An antibody Fv against Immunity protein 27

The surface that this antibody covers on Immunity protein 27, from a polymorphic toxin system of Pseudomonadota, spans several strands, a helix and a loop rich in histidine and glycine. The structures and outcomes described here are a structural model's predictions, plausible but unverified by experiment.

Target sequence: MNRKPNIKEAVLIGNWIEKDGSVIQDSVCEQIQWLIDSYFKLIDVNGNNWSALYKNPDDGSYWELTYPKSHMHGGGPPTLQRISEDEAYNRYNVGSSQ

Starting Fv: VH: QVQLVESGPGRVKPSQTLSLTCTVSGDSISRSFYTWNWIRQPAGKELEWIGRINQFETTEYNPSLKSRVTISVDRSKNEFSLTLNSVTAADTAVYFCGRALGFSQIQYWGQGTLVTVSS VL: AIQMTQSPSTLSASVGDRVTITCRASQDIDDYLAWYQQKPGKAPKLLIYDADKLLSGVPTRFSGSGSGTEFTLTISSLQPDDFASYYCQQHDDGYTFGRGTKVEIK

Predicted structure:
């Protein structure tokens, strides 16, 4: 759960699961939550798409939070995916959180 | 266990602003991937979704109410709030707050609070 | 906005009866549909999610079916605790609730 991505991980795909009479986040969702709340640095939020850009403070890589399993943006379980610096600059205001 | 409790005035005069607060206990309102919703139910009528807010304070409102609605969070109090401007008798309803994972179904509901709009 | 047409509005039944409630969506909503039970003075309680998935702890006499535009909630053998109002809810684009079905003792 509280786990940094290893060098080979470029995508973390969360899911909703059912447990004990509740629909809850799976363990990957909990890992993503820890990364975005406690480890990665928030750079920018795209409210139109419900997506957000983060930066790994250790290696400077960019990671995008999206919800690709829902046809509505922001509605489904999260995916946290490494993207290129060019993609980050094209989609986000990289200087906005500074 | 997560619990949601609505609070606010039971009566509001026409043309004034309705303000309600949902107090969350047993979990943090800052927890990612939940949406925090307001829903209302006029007596003998259908449930109507008002809107929602997420961990980034991104909001979405029912288009029929959007011009009059604001939803906000107070992280320090673990609360989220509803403001509805320019109320009329048609806004008389039981108001519920609710939590959902993303845009899925609402699984946790408050007990509801009746708001009456009258002179 | 997506409209939900729920029928019947009121249903009289006896303990042991099979009860069927339907919802029709104004457009294809895939399986983004939930069913709730609501008793007087209380908030709705989730029974079914993703159109046909029974939440753990909900009695197995409840079942859901359908996809696209037509959905059904069935109670296979009505019990005294099941006299309540039932609502469908789409979550494909915002939330829209059906008008409800009140299940009453005959």
């Amino acid at each position: 759960m509280n786990r940094k991505p290893n060098i080979k991980e470029a995508v973390l795909i969360g899911n909703w699961i059912e447990k004990d009479g509740s629909v809850i986040q799976d363990s990957v969702c909990e890992q993503i939550q820890w990364l975005i709340d406690s480890y990665f640095k928030l750079i920018d939020v795209n409210g139109n798409n419900w997506s957000a850009l983060y930066k790994n403070p250790d290696d400077g890589s960019y990671w995008e939070l999206t919800y690709p399993k829902s046809h509505m943006h922001g509605g489904g379980p999260p995916t946290l995916q490494r993207i290129s610096e060019d993609e980050a600059y094209n989609r986000y205001n990289v200087g906005s959180s500074q | 266990q997560v619990q949601l409790v609505e609070s606010g005035p039971g009566r509001v005069k026409p043309s004034q602003t309705l303000s309600l607060t949902c107090t969350v206990s047993g979990d943090s309102i800052s927890r990612s991937f939940y949406t925090w919703n307001w829903i209302r139910q006029p007596a003998g009528k259908e449930l109507e979704w008002i809107g929602r807010i997420n961990q980034f304070e991104t909001t979405e409102y029912n288009p029929s109410l959007k011009s009059r609605v604001t939803i906000s969070v107070d992280r320090s109090k673990n609360e989220f709030s509803l403001t509805l401007n320019s109320v009329t008798a048609a806004d008389t309803a039981v108001y519920f707050c609710g939590r959902a994972l993303g845009f899925s179904q609402i699984q946790y509901w408050g007990q509801g609070t009746l708001v009456t709009v009258s002179s | 906005a997506i409209q939900m047409t729920q029928s019947p509005s009121t249903l009289s039944a006896s303990v042991g009866d099979r009860v069927t409630i339907t919802c029709r969506a104004s457009q294809d909503i895939d399986d983004y549909l939930a069913w709730y039970q609501q008793k007087p003075g209380k908030a709705p309680k989730l029974l079914i999610y993703d159109a046909d998935k029974l939440l753990s702890g909900v009695p197995t006499r409840f079942s859901g079916s359908g996809s696209g535009t037509e959905f059904t909630l069935t109670i296979s053998s009505l019990q005294p605790d099941d006299f309540a109002s039932y609502y469908c809810q789409q979550h494909d684009d915002g939330y829209t609730f059906g008008r409800g079905t009140k299940v009453e003792i005959k």

Numbering is sequential along each chain. Binder residues carry the label VH or VL, and unlabelled residues belong to the target. Each design is compared with the working design, the best so far, which is initially the starting Fv.

The first design combines VH S32T, VH F56L and VL D92L, and its predicted affinity is lower. VH S32 hydrogen-bonds to Q25 and D37, whereas threonine only rests against Q33 and I36. The ring of VH F56 covers V45, A52 and L65, of which leucine retains just V45. VL L92 meets M72 but gives up aspartate's hydrogen bond to H71. Any of these losses could matter, and the edits are dropped.

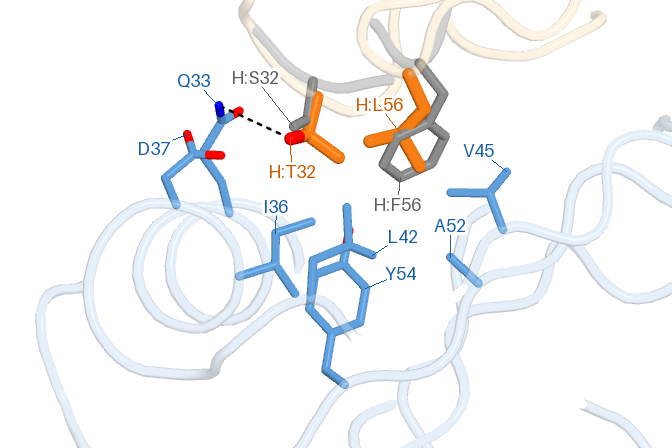
VH S32T and VH F56L near Q33, D37, V45 and A52, with old side chains gray, new ones orange and target residues blue. Each close-up shows one of several predicted models, with close polar atoms joined by dashes; the text follows the consensus of the predictions, so the two can differ.

Pairing VH F33K with VH F103Y is predicted to be severely damaging. VH F33 sits in a largely hydrophobic pocket that includes W16, I32, I36, L65 and P78, while VH F103 lies against W50 and the glycine loop. The edited Fv has no reliably modelled placement and is discarded. Burying a charged lysine is the likelier cause, although tyrosine's added hydroxyl may contribute.

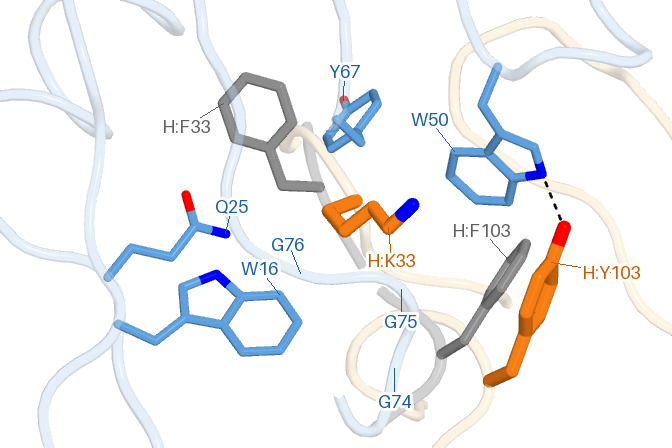
VH F33K and VH F103Y with W16, Q25, W50, Y67, G74 and G75.

With VH R31K, VH T58I and VL D93V, predicted affinity is higher. Lysine settles against Q33, which arginine only grazed. Isoleucine keeps threonine's contact with W50, and valine keeps aspartate's with M72. Both put hydrocarbon against nonpolar target side chains, which plausibly lowers the cost of shedding water. This becomes the working design.

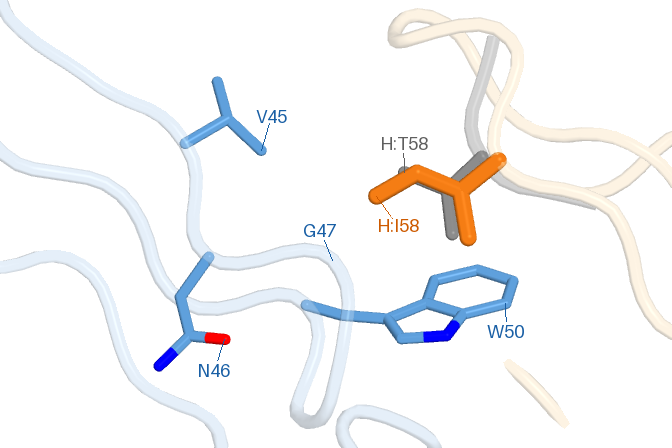
VH T58I beside V45, G47 and W50.

VH K31S, VH S32T and VH N54D together bring much lower predicted affinity. The short serine loses lysine's contact with Q33. Threonine keeps the hydrogen bond to D37 but not the backbone bond to Q33, and aspartate lies against W50 as asparagine did. VH F103 also loses its backbone bond to G75. None of the edits is kept.

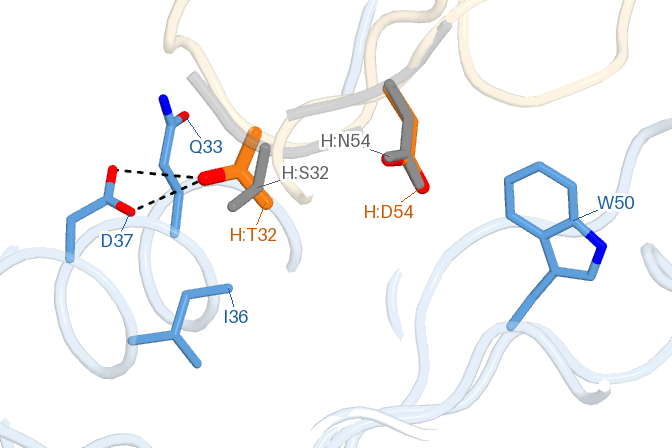
VH S32T and VH N54D with Q33, I36, D37 and W50.

The combination of VH I58L, VH S104D and VH Y108V is predicted to be tolerated. Leucine extends from W50 to V45 and G47, and aspartate gains a hydrogen bond to W16, but valine cannot make tyrosine's bond to S22. Gains and losses may cancel, and the working design stands.

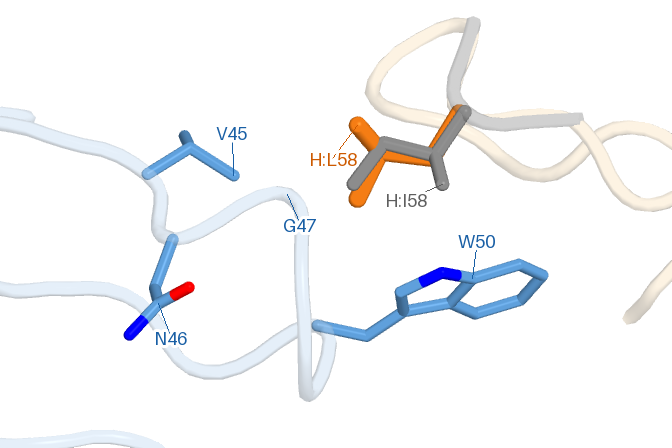
VH I58L next to V45, G47 and W50.

Predicted affinity falls with VH K31F, VH T35Y and VH F103N. Phenylalanine hardly reaches Q33, though the new tyrosine keeps W50 and adds a hydrogen bond to the H73 backbone. VH N103 preserves the backbone bond to G75 but loses the ring's contacts with W50 and M72 through G74. That lost aromatic surface may outweigh the new bond, and the design is set aside.

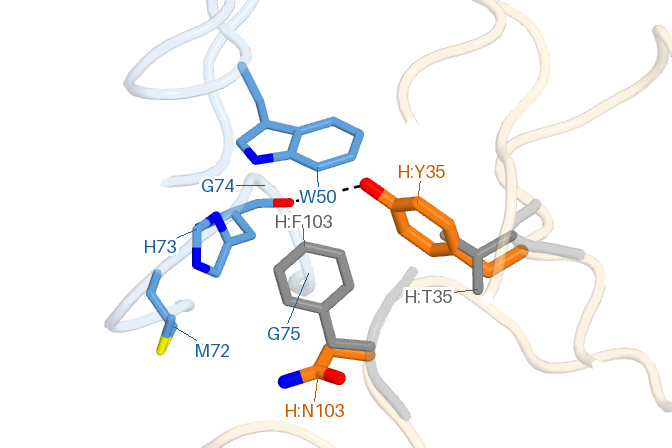
VH F103N and VH T35Y among W50, M72, H73, G74 and G75.

VH Y34W, VH I58L and VL L55P leave predicted affinity about the same. Tryptophan, like tyrosine, only brushes the target, and proline keeps G21 while losing S22. Leucine again reaches V45 and G47 without evident benefit, suggesting that either aliphatic isomer suits VH 58. The working design is unchanged.

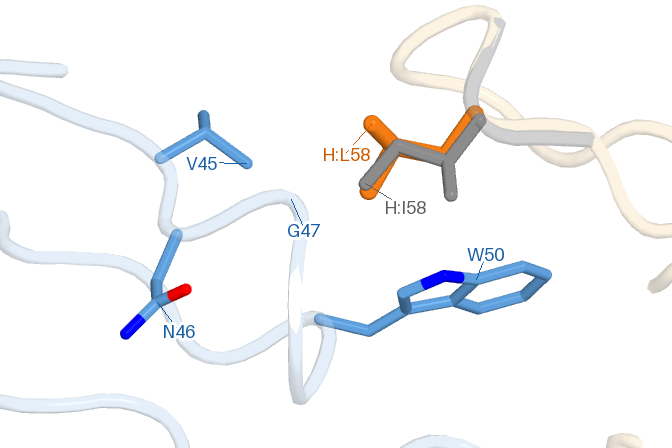
VH I58L with V45, N46, G47 and W50.

The set VH W36Y, VH N54D and VL Y32N is predicted to be advantageous. VH 36 makes no lasting target contact with either ring, and aspartate loosens the contact with W50. VL N32 lies against G74, where tyrosine lay against H71. New hydrogen bonds link VH Y34 to Q25, VL S56 to the G21 backbone and VL H91 to the G74 backbone, so a small resettling of the interface may explain the gain. All three edits enter the working design, including VH N54D, which earlier fared badly in different company.

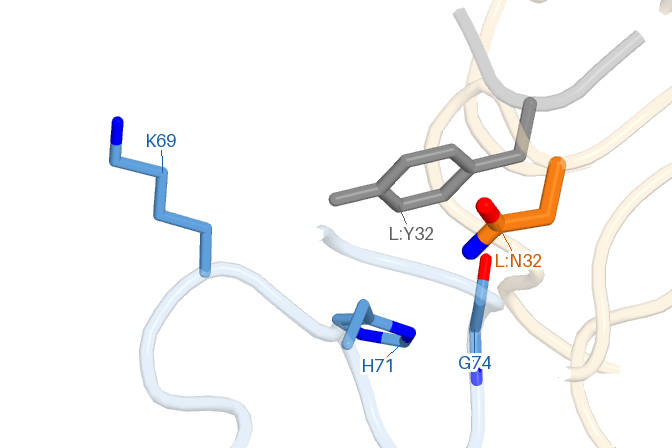
VL Y32N near K69, H71 and G74.

Introducing VH S32P, VH E60Y and VL D92L lowers predicted affinity sharply. Proline has neither a hydroxyl nor a backbone NH, and serine's bonds to Q33 and D37 give way to a backbone bond to Q25. Leucine still touches H71 but loses aspartate's hydrogen bonds to H71, H73 and G74. VH 60 goes from grazing W50 to no stable contact. The lost polar anchors probably dominate, and the edits are rejected.

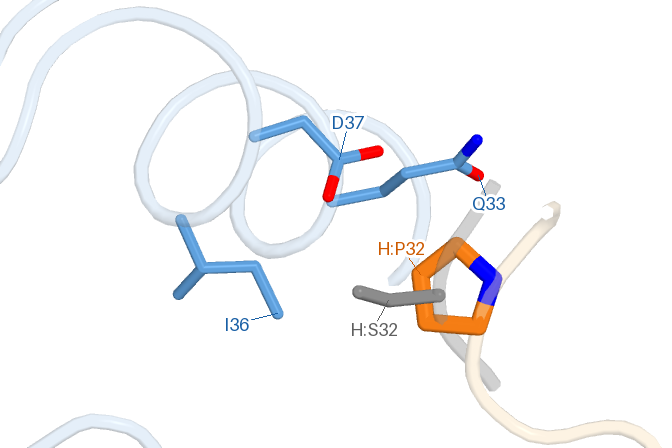
VH S32P against Q33, I36 and D37.

For VH S30I with VH L101N, predicted affinity is far lower. Serine only skims D37, and isoleucine makes no lasting contact. VH L101 fits against W16, V23 and I24, whereas asparagine packs only against W16 and hydrogen-bonds to the V23 backbone. A polar amide seems a poor exchange for leucine on this nonpolar patch. Neither edit is retained.

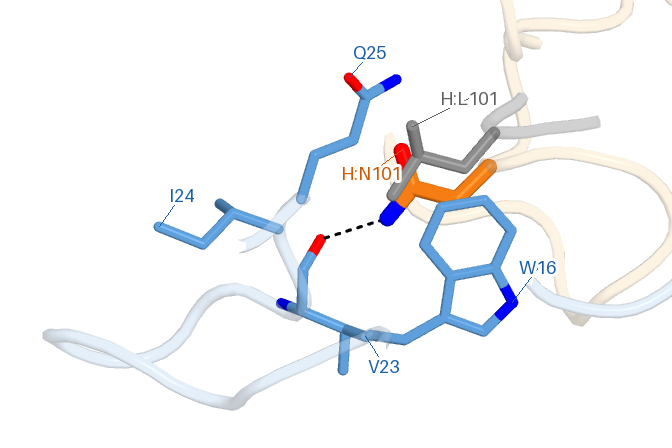
VH L101N with W16, V23, I24 and Q25.

VH F56L, VH Q107L and VL L55I are predicted to be damaging as a group. Leucine at VH 56 scarcely reaches L42, V45, A52 and Y54, which the ring covered. VH L107 stays against V23 but cannot make glutamine's bond to its backbone, and VL I55 draws away from E18, G21 and S22. All three sites loosen, and the working design remains.

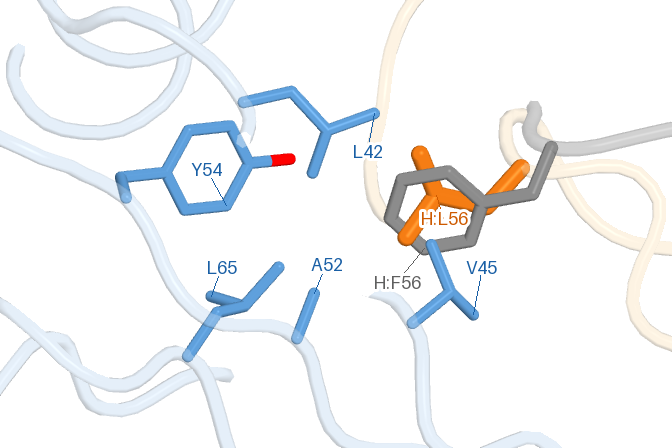
VH F56L facing L42, V45, A52, Y54 and L65.

Predicted affinity rises with VH S30N and VH E60P. Asparagine skims D37 as serine did, and proline loses glutamate's faint contact with W50, so direct contacts do not explain the result. Nearby, VH D54 now hydrogen-bonds to W50 and joins VH Q55 in packing against it, perhaps because proline reshapes this region. The pair joins the working design.

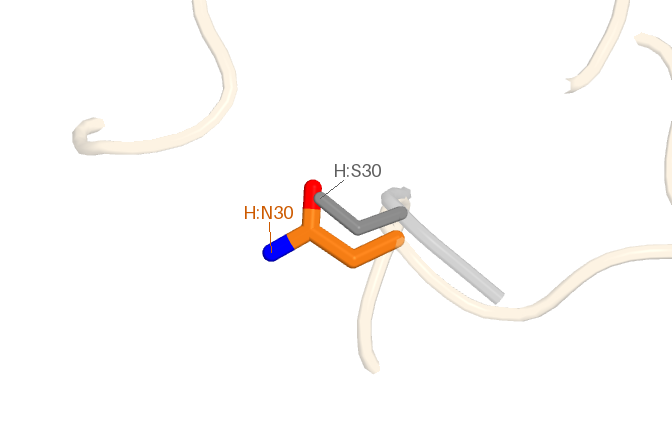
VH S30N, with no target residue close enough to be drawn.

A design carrying VL Y49K, VL S56N and VL V93S has much lower predicted affinity. Lysine keeps tyrosine's contact with V23 but loses E18, despite its complementary charge. Asparagine retains only the backbone bond from serine's grip on E18, and VL S93 loses valine's contact with H73. VL appears to loosen at both ends of its footprint, and the edits are dropped.

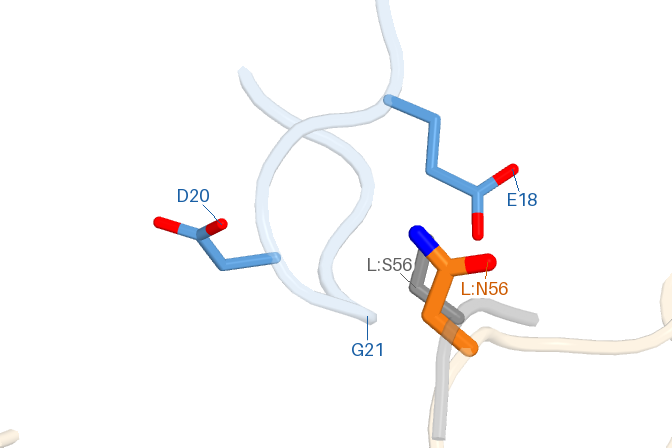
VL S56N beside E18, D20 and G21.

Combining VH S32Y, VL L55G and VL V93I is predicted to be strongly damaging. Tyrosine keeps hydrogen bonds to Q33 and D37 and adds one to Q25, but its neighbours VH K31 and VH Y34 lose their contacts, perhaps displaced by its bulk. Glycine gives up leucine's packing against E18 and G21, and isoleucine loses H73. The working design stays.

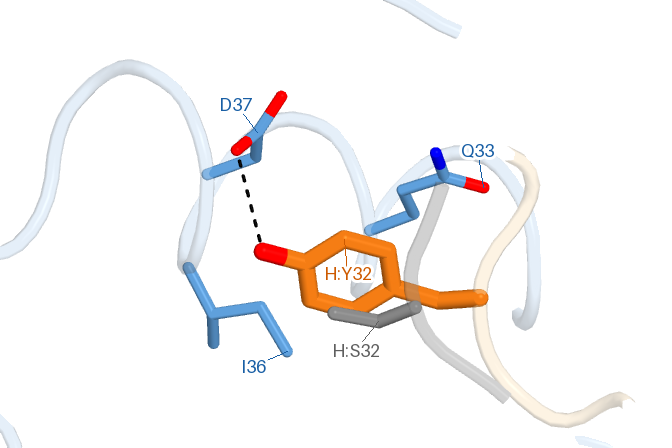
VH S32Y with Q33, I36 and D37.

With VH D54V, VL S56N and VL V93S, predicted affinity drops steeply. Valine loses aspartate's hydrogen bond and packing with W50. Asparagine touches G21 but no longer bonds to E18, and VL S93 trades H73 for a glancing contact with M72. The two VL edits have now fared badly twice, though never apart, and this design is also discarded.

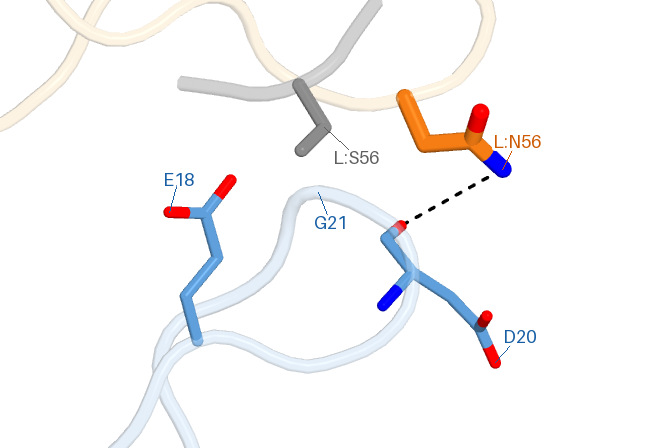
VL S56N near E18, D20 and G21.

The best design overall carries VH S30N, R31K, W36Y, N54D, T58I and E60P, with VL Y32N and D93V. Its interface is modelled with confidence, and its predicted affinity is far higher than that of the starting Fv.

Final Fv: VH: QVQLVESGPGRVKPSQTLSLTCTVSGDSINKSFYTYNWIRQPAGKELEWIGRIDQFEITPYNPSLKSRVTISVDRSKNEFSLTLNSVTAADTAVYFCGRALGFSQIQYWGQGTLVTVSS VL: AIQMTQSPSTLSASVGDRVTITCRASQDIDDNLAWYQQKPGKAPKLLIYDADKLLSGVPTRFSGSGSGTEFTLTISSLQPDDFASYYCQQHDVGYTFGRGTKVEIK

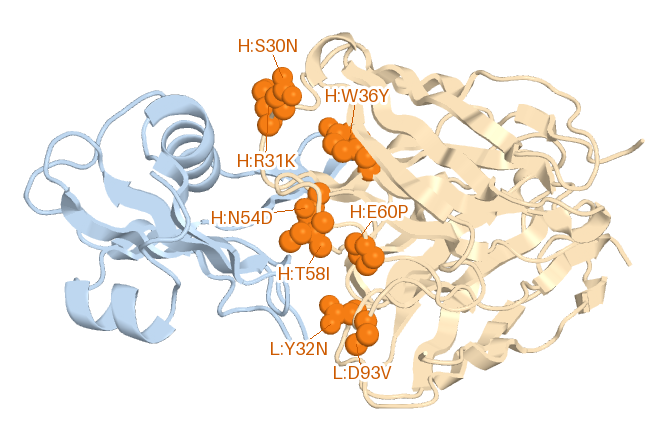
The whole final complex, with the target pale blue, the binder pale orange and side chains that differ from the start as orange spheres.

Because the edits came in groups, preferences at single positions remain inferences. The predictions favor a hydrophobic core: phenylalanine at VH 33 in the pocket by W16 and I36, at VH 56 over V45 and A52, and at VH 103 between W50 and the glycine loop, with leucine at VH 101 against V23 and I24. Around it they favor compact hydrogen-bonding residues: VH S32 for D37, VH D54 for W50, VL S56 for E18 and VL D92 for H71, along with VH Q107 for the V23 backbone. Lysine suits VH 31, isoleucine or leucine VH 58, and valine VL 93. They disfavor charged, polar or smaller replacements in the core, larger side chains at VH 32 and VL 56, and nonpolar substitutes for the hydrogen-bonding residues.